Researcher: The target is a bacterial relaxase, with this sequence: MTYNLIERIENLRKNDKNKSCAAVVRYLRNEKHIKVNTSEFSLFARGTYDPPKSELVLSEADKLVTRWEHEAKYDTERNGSVTA

The starting minibinder is: SDDLSEETKEAQYKELEKALKKHGINLIEYAEKNAKDFKDKKELKKAVLKNKKTKKGKKVYKIAKKAFSLDEEEDVNEFLVTIYEQALLAAQN

Backbone model:
């Protein structure tokens, strides 16, 4: 939950190019109405700069990435039982 | 959006400056050579796009993209515009 969102997003992107830091930021801006851009998100997620606003940004990003990881696990399990 | 706090801008600048230094690139000198006479962000963006056509500009672009996990070209462009602005202000010191 609280560690390395960048690495988690990069892992998801290996199998789905739509799962990106830019996609997380668009979700935060459009769905959660959080004012953030991708470079700012990167600073927060890497731990380089952690102003008070970073807590909300990282919390909401973690929820989205967790959901994506759950979806990816489900898709992998279904693909393993392909029928003709 | 483009609305970054001055603290965020400084943090971004320092991180990119560190990454560029590892590759032998002085950020202030690079910005002065490529953008010193521009008056606004629209002109800085044109400079960013033009510089991507050069060997050093491609290297700066790739370093920025990797250092900040910037997945889209426009995100890298907007980031570099902010950095040029900061570097040119620093060059006045």
């Amino acid at each position: 939950m609280t560690y390395n969102l960048i690495e988690r997003i990069e892992n998801l992107r290996k199998n789905d190019k739509n799962k990106s830091c830019a996609a997380v930021v668009r979700y935060l801006r459009n769905e959660k109405h959080i004012k953030v851009n991708t470079s700012e998100f990167s600073l927060f997620a890497r731990g380089t700069y952690d102003p008070p606003k970073s807590e909300l940004v990282l919390s909401e990003a973690d929820k989205l990435v967790t959901r994506w990881e759950h979806e990816a696990k489900y898709d992998t399990e279904r693909n393993g039982s392909v029928t003709a | 959006s483009d609305d970054l706090s001055e603290e965020t801008k400084e943090a971004q600048y320092k991180e990119l400056e560190k990454a560029l230094k590892k590759h032998g690139i002085n950020l202030i000198e690079y910005a002065e050579k490529n953008a010193k006479d521009f008056k606004d962000k629209k002109e800085l963006k044109k400079a960013v796009l033009k510089n991507k056509k050069t060997k050093k500009g491609k290297k700066v672009y790739k370093i920025a993209k990797k250092a900040f996990s910037l997945d889209e070209e426009e995100d890298v462009n907007e980031f570099l515009v902010t950095i040029y602005e900061q570097a040119l202000l620093a060059a006045q010191n």

Modeller: All structures and binding outcomes here are computed, and none is measured.

Researcher: The first step is A11T. Ala11, in the binder's first helix, rests against the target's Tyr49. What does threonine do?

Modeller: The predicted effect is neutral, so the starting design remains the parent. Thr11 touches target Leu43 as well as Tyr49, and binder Thr8 and Gln12 gain hydrogen bonds. However, binder Glu7 loses its hydrogen bond to Tyr49 and Glu15 its contact with target Thr48, so the changes may cancel.

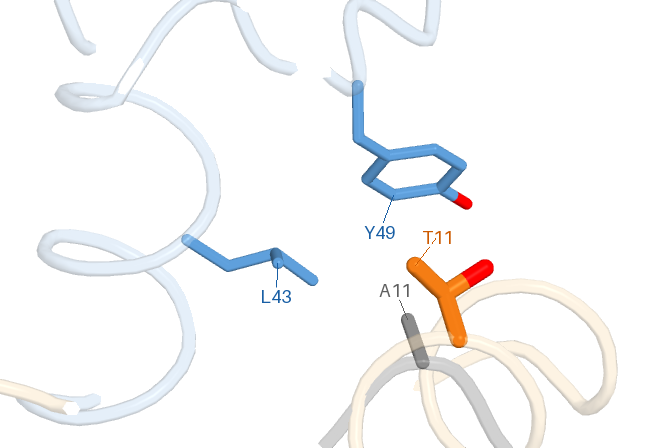
A11T beside Leu43 and Tyr49, with the old side chain gray, the new one orange and target residues blue. Here and below, any dashes link polar atoms that lie close in one sampled model; the discussion ignores those that don't recur across predictions.

Researcher: The binder's Gln12 hydrogen-bonds to target Ser39 and lies against Leu43. What about Q12S?

Modeller: The modelled interface holds steady, and the parent stays. Serine only grazes Leu43 and makes no bond to Ser39, which suggests that glutamine's bond contributes little overall.

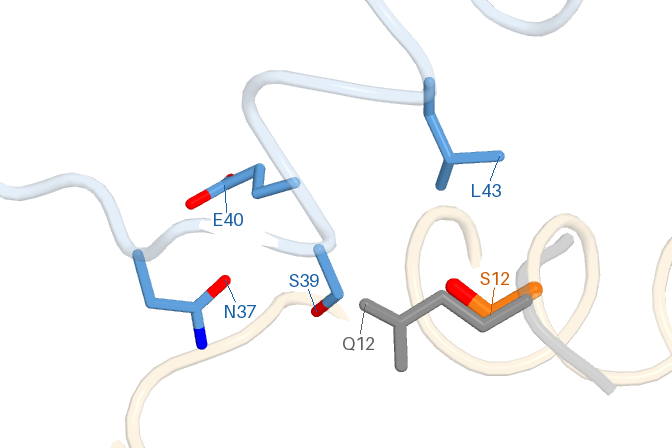
Q12S with target Asn37, Ser39, Glu40 and Leu43.

Researcher: In the same helix, Glu7 lies against target Tyr49 and hydrogen-bonds to it. How does E7R fare?

Modeller: Its predicted effect is negative, and it is dropped. The variant cannot be placed with confidence, so its contacts are unknown. Glutamate can accept a hydrogen bond from tyrosine, and arginine, a donor of opposite charge, may suit that spot less well.

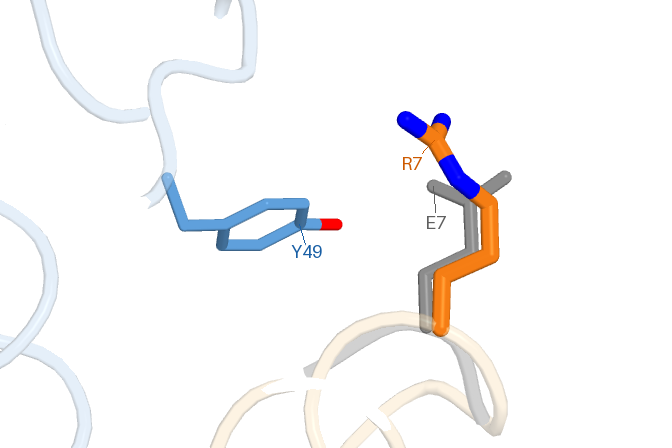
E7R beside target Tyr49.

Researcher: Further along, binder Glu15 touches target Thr48. What happens with E15K?

Modeller: The modelled interface deteriorates sharply, leaving no reliable pose, and Glu15 stays. The target's Arg46 is nearby, so a positive lysine could be repelled where glutamate is welcome.

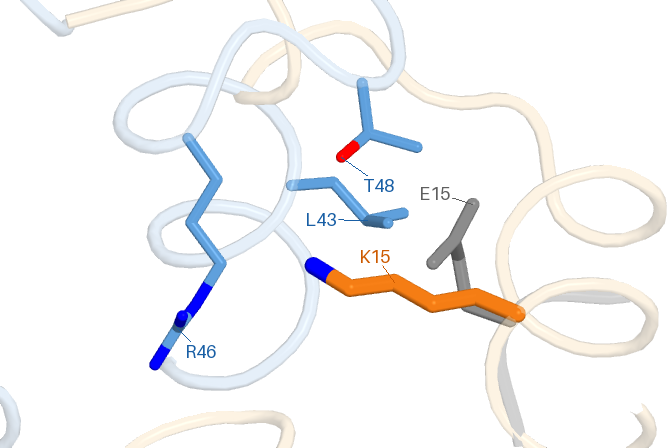
E15K laid onto the parent's pose, with target Leu43, Arg46 and Thr48.

Researcher: Asp71, in the binder loop between helices 4 and 5, touches target Ser20 and hydrogen-bonds to the backbone of Cys21. And D71I?

Modeller: The predicted effect is strongly negative, so it is discarded. No dependable pose emerges. Isoleucine's side chain cannot hydrogen-bond, and it would probably leave the target's backbone without a polar partner.

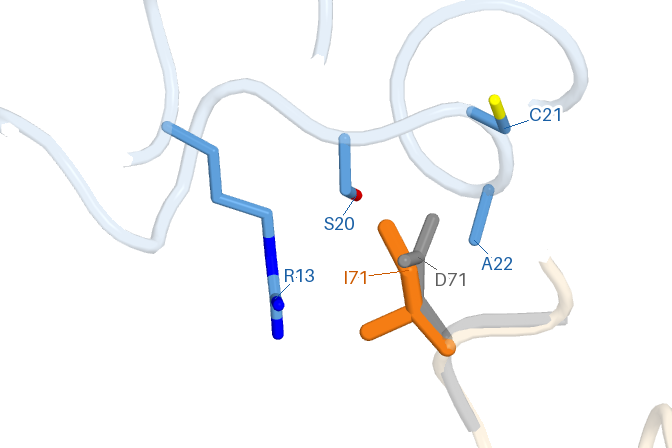
D71I laid onto the parent's pose, with target Arg13, Ser20, Cys21 and Ala22.

Researcher: Phe79, in binder helix 5, sits against target Ser39. What does F79K give?

Modeller: A large deterioration of the modelled interface, with the binder's placement uncertain. Phe79 is kept. Lysine trades a broad nonpolar ring for a flexible, charged chain, which might disturb the binder's own packing as well as this contact.

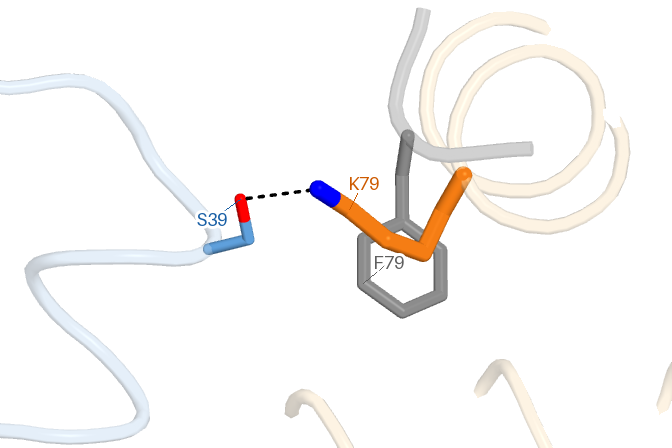
F79K beside target Ser39.

Researcher: Phe68, in binder helix 4, covers target Ser39, Ser42 and Leu43, and its backbone hydrogen-bonds to Ser42. What about F68H?

Modeller: Here the predicted effect is heavily negative, and the parent is unchanged. There is no trustworthy pose to inspect. Histidine is smaller and more polar, so it likely covers this patch poorly despite being aromatic.

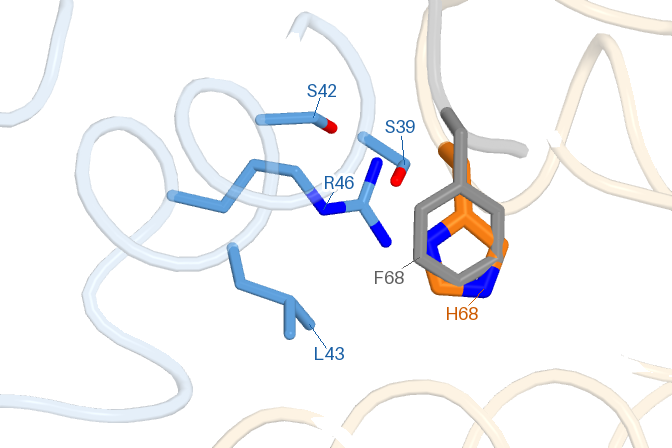
F68H with target Ser39, Ser42, Leu43 and Arg46.

Researcher: The binder's loop residue Glu72 touches target Ala22 and forms a salt bridge with Arg26. How does E72K do?

Modeller: The modelled interface deteriorates, and the mutation is set aside. The pose is uncertain, but lysine cannot form that salt bridge, and losing it is a plausible cause.

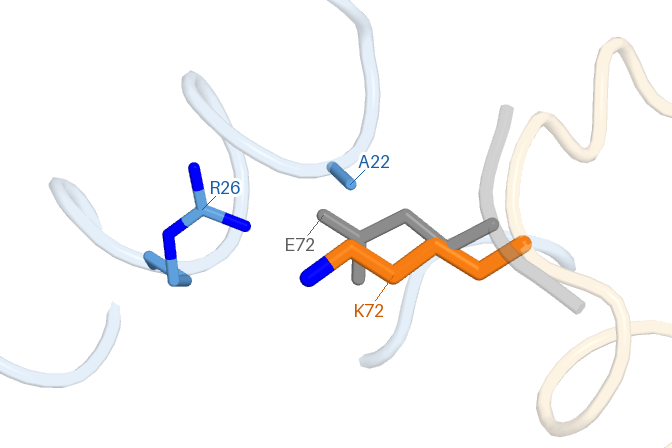
E72K with target Ala22 and Arg26.

Researcher: And E72N, which puts an uncharged residue in place of that same salt-bridging glutamate?

Modeller: That also has a negative predicted effect, again without a reliable pose, so Glu72 stays. Asparagine would not repel target Arg26, which suggests that the missing attraction is costly in itself.

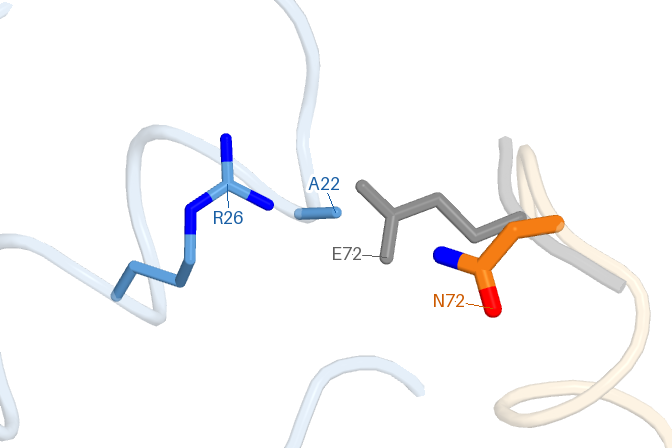
E72N with target Ala22 and Arg26.

Researcher: Leu4, in the loop before the binder's first helix, leans on target Glu40. What does L4M do?

Modeller: The modelled interface improves, and this becomes the parent. Met4 still touches Glu40, while the changes appear elsewhere. Binder Thr8 gains hydrogen bonds to target Tyr49 and Gln12 settles against Ser39, as Glu7 loses its bond to Tyr49 and Glu15 its contact with Thr48. Flexible methionine may let the helix seat differently, though A11T causes similar shifts without benefit, so the contacts don't fully explain the gain.

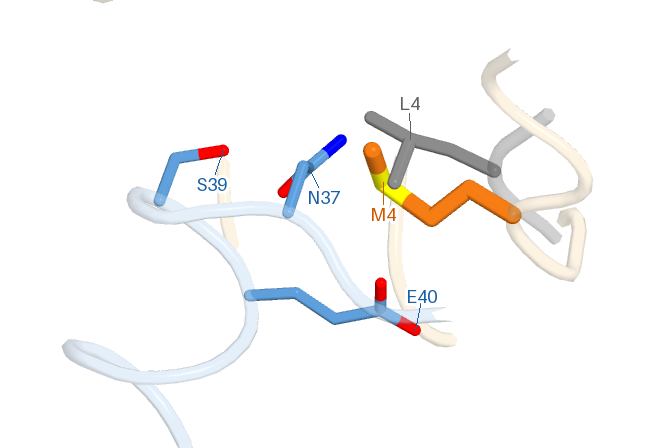
L4M with target Asn37, Ser39 and Glu40.

Researcher: On this parent, binder Phe68 still spans target Ser39, Ser42 and Leu43. What about F68I?

Modeller: The predicted effect is severely negative, and it is rejected. No pose is convincing. Isoleucine is hydrophobic but branched and compact, so the patch seems to need phenylalanine's size and flat shape too.

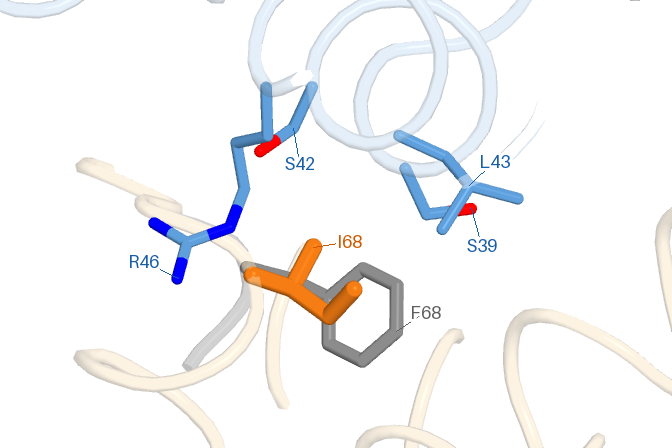
F68I with target Ser39, Ser42, Leu43 and Arg46.

Researcher: Binder Glu7 now just rests on target Tyr49. What follows from E7V?

Modeller: The modelled interface deteriorates, so Glu7 remains. Valine still touches Tyr49, and the contacts offer no explanation. Both replacements here remove a negative charge, which may matter against this positively charged target surface.

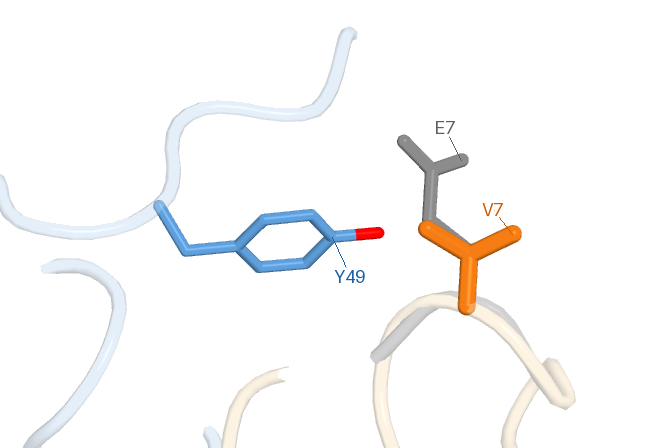
E7V beside target Tyr49.

Researcher: In this parent, binder Asp71 hydrogen-bonds to the backbone of target Cys21. How does D71E fare?

Modeller: The predicted effect is positive, and Glu71 joins Met4 in the new parent. It hydrogen-bonds to the backbones of both Cys21 and Ala22 and lies against target Arg13, Ser20 and Cys21. The extra methylene probably brings the carboxylate nearer the start of a target helix, where free backbone NH groups favor a negative partner. That would also account for the isoleucine result.

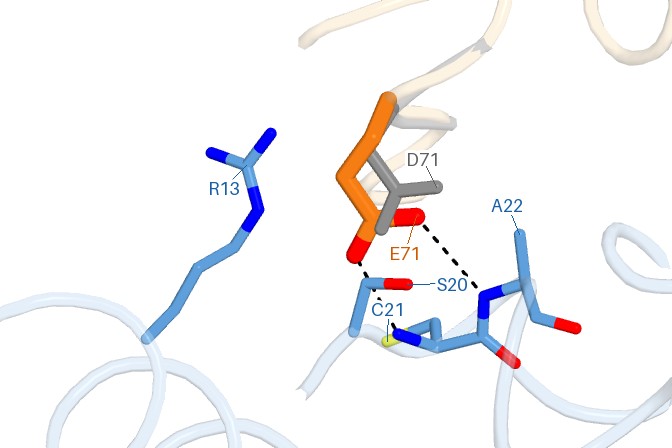
D71E with target Arg13, Ser20, Cys21 and Ala22.

Researcher: Ser69, in the same binder loop, only brushes target Ile6, Glu10, Cys21 and Ser42. And S69R?

Modeller: The modelled interface is about the same, so Ser69 stays. Arginine lies against Ile6 and Glu10 and forms a salt bridge with Glu10. The cost of ordering a long side chain and displacing water may offset those gains.

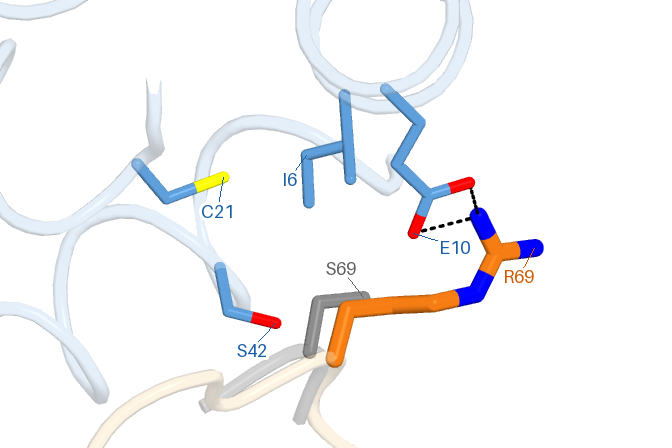
S69R with target Ile6, Glu10, Cys21 and Ser42.

Researcher: What does F68S do to the binder's contact with target Ser39, Ser42 and Leu43?

Modeller: The modelled interface deteriorates badly, with no credible pose, and Phe68 is retained. Serine would leave most of the ring's space empty. Together with histidine and isoleucine, it points to a need for a large nonpolar ring.

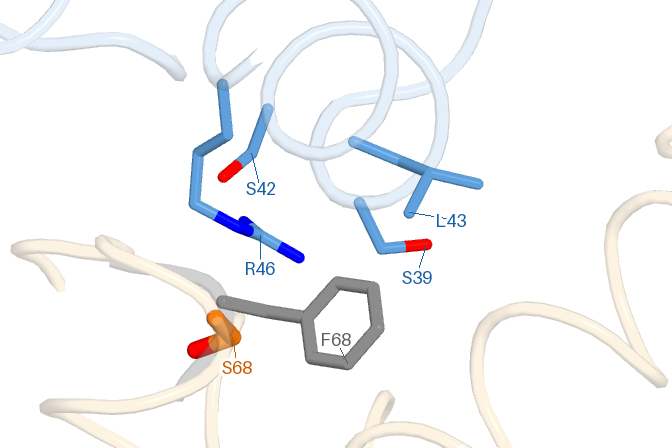
F68S with target Ser39, Ser42, Leu43 and Arg46.

Researcher: Next door, binder Ala67 hydrogen-bonds through its backbone to target Arg46. What about A67Y?

Modeller: The predicted effect is neutral, and it is not carried forward. Tyrosine keeps the backbone bond and adds packing and a further hydrogen bond with Arg46. Binder Phe68 loses touch with target Ser39, however, which may cancel the benefit.

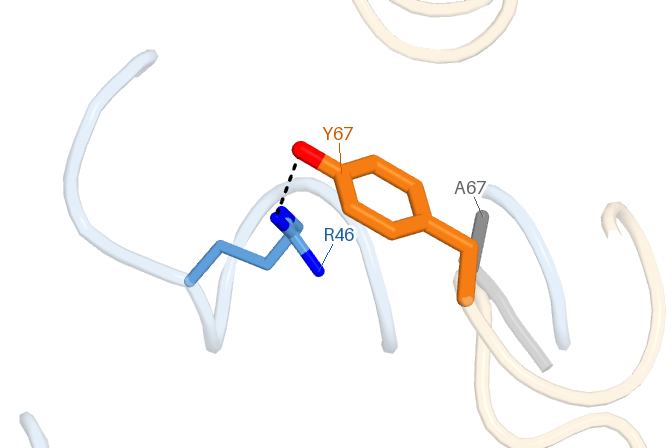
A67Y beside target Arg46.

Researcher: Asp75, in binder helix 5, touches target Thr38 and hydrogen-bonds to it. What comes of D75F?

Modeller: A strongly negative predicted effect, so Asp75 stays. The ring lies against target Ala22 and Thr38, and the backbone of binder Lys66 gains a bond to Arg46. But the bond to Thr38 is gone, as are bonds from binder Thr8 to Tyr49 and from Gln12 to the Ser39 backbone. The bulky ring probably shifts the binder while removing a useful polar contact.

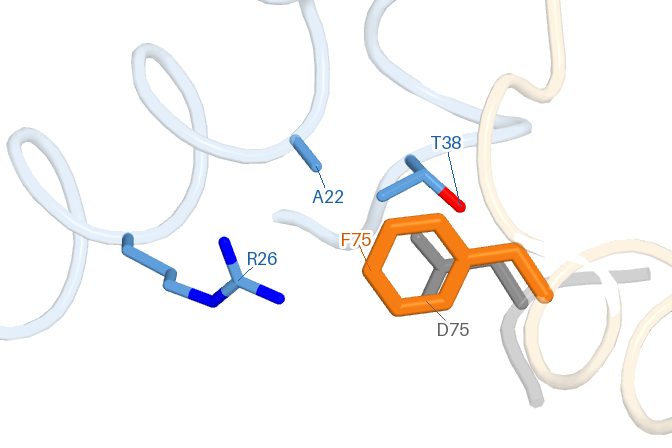
D75F with target Ala22, Arg26 and Thr38.

Researcher: Binder Glu15 now makes only glancing contact with target Arg46 and Thr48. What does E15K do on this parent?

Modeller: Once more the modelled interface deteriorates sharply, and it is discarded. This time lysine is seen close to the like charge of Arg46, supporting repulsion as the cause. Charge can apparently matter even with little direct contact.

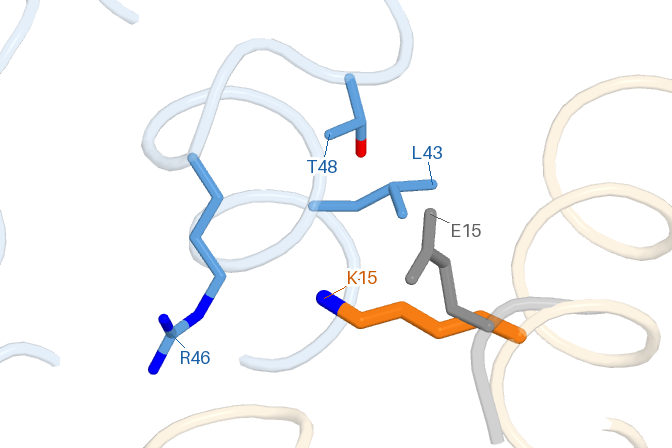
E15K with target Leu43, Arg46 and Thr48.

Researcher: Binder Gln12 now sits against target Ser39, hydrogen-bonding to its side chain and backbone. What about Q12M?

Modeller: The modelled interface improves, and Met12 is carried forward. It gives up those bonds but lies across Ser39 and Glu40, while binder Ala11 gains contact with target Leu43 and Ser69 with Ile6. Since serine here makes little difference, the bonds seem dispensable, and a long nonpolar chain likely fits more snugly.

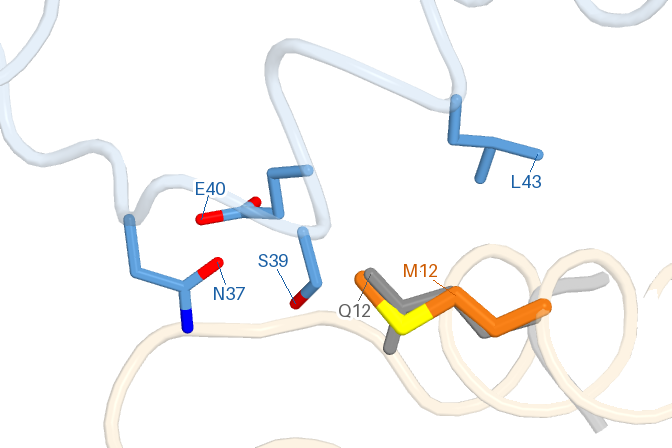
Q12M with target Asn37, Ser39, Glu40 and Leu43.

Researcher: Which design is best overall?

Modeller: It is L4M/Q12M/D71E, whose modelled interface is confidently placed and greatly improved over the start. Its sequence is: SDDMSEETKEAMYKELEKALKKHGINLIEYAEKNAKDFKDKKELKKAVLKNKKTKKGKKVYKIAKKAFSLEEEEDVNEFLVTIYEQALLAAQN

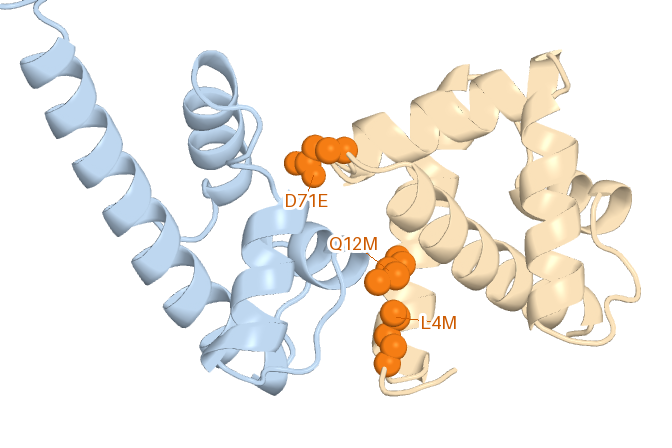
The final complex, with the target pale blue, the binder pale orange and the side chains changed by L4M/Q12M/D71E as orange spheres.

Researcher: What does this target want from a binder?

Modeller: The predictions favor nonpolar cover for the target helix running from Ser39 to Leu43, with phenylalanine at binder positions 68 and 79 and methionine at 4 and 12. They also favor acidic side chains: Glu71 reaching the Cys21 and Ala22 backbone, Glu72 pairing with Arg26, Asp75 bonding to Thr38, and Glu15 near Arg46. Binder Glu7, Thr8 and Ala11 meet target Tyr49.

Positions 11, 67 and 69 tolerate the larger residues tried, though their added contacts bring no predicted gain. The predictions argue against replacing Phe68, putting a positive charge at 7, 15, 72 or 79, or swapping the acids at 7, 71, 72 and 75 for uncharged side chains.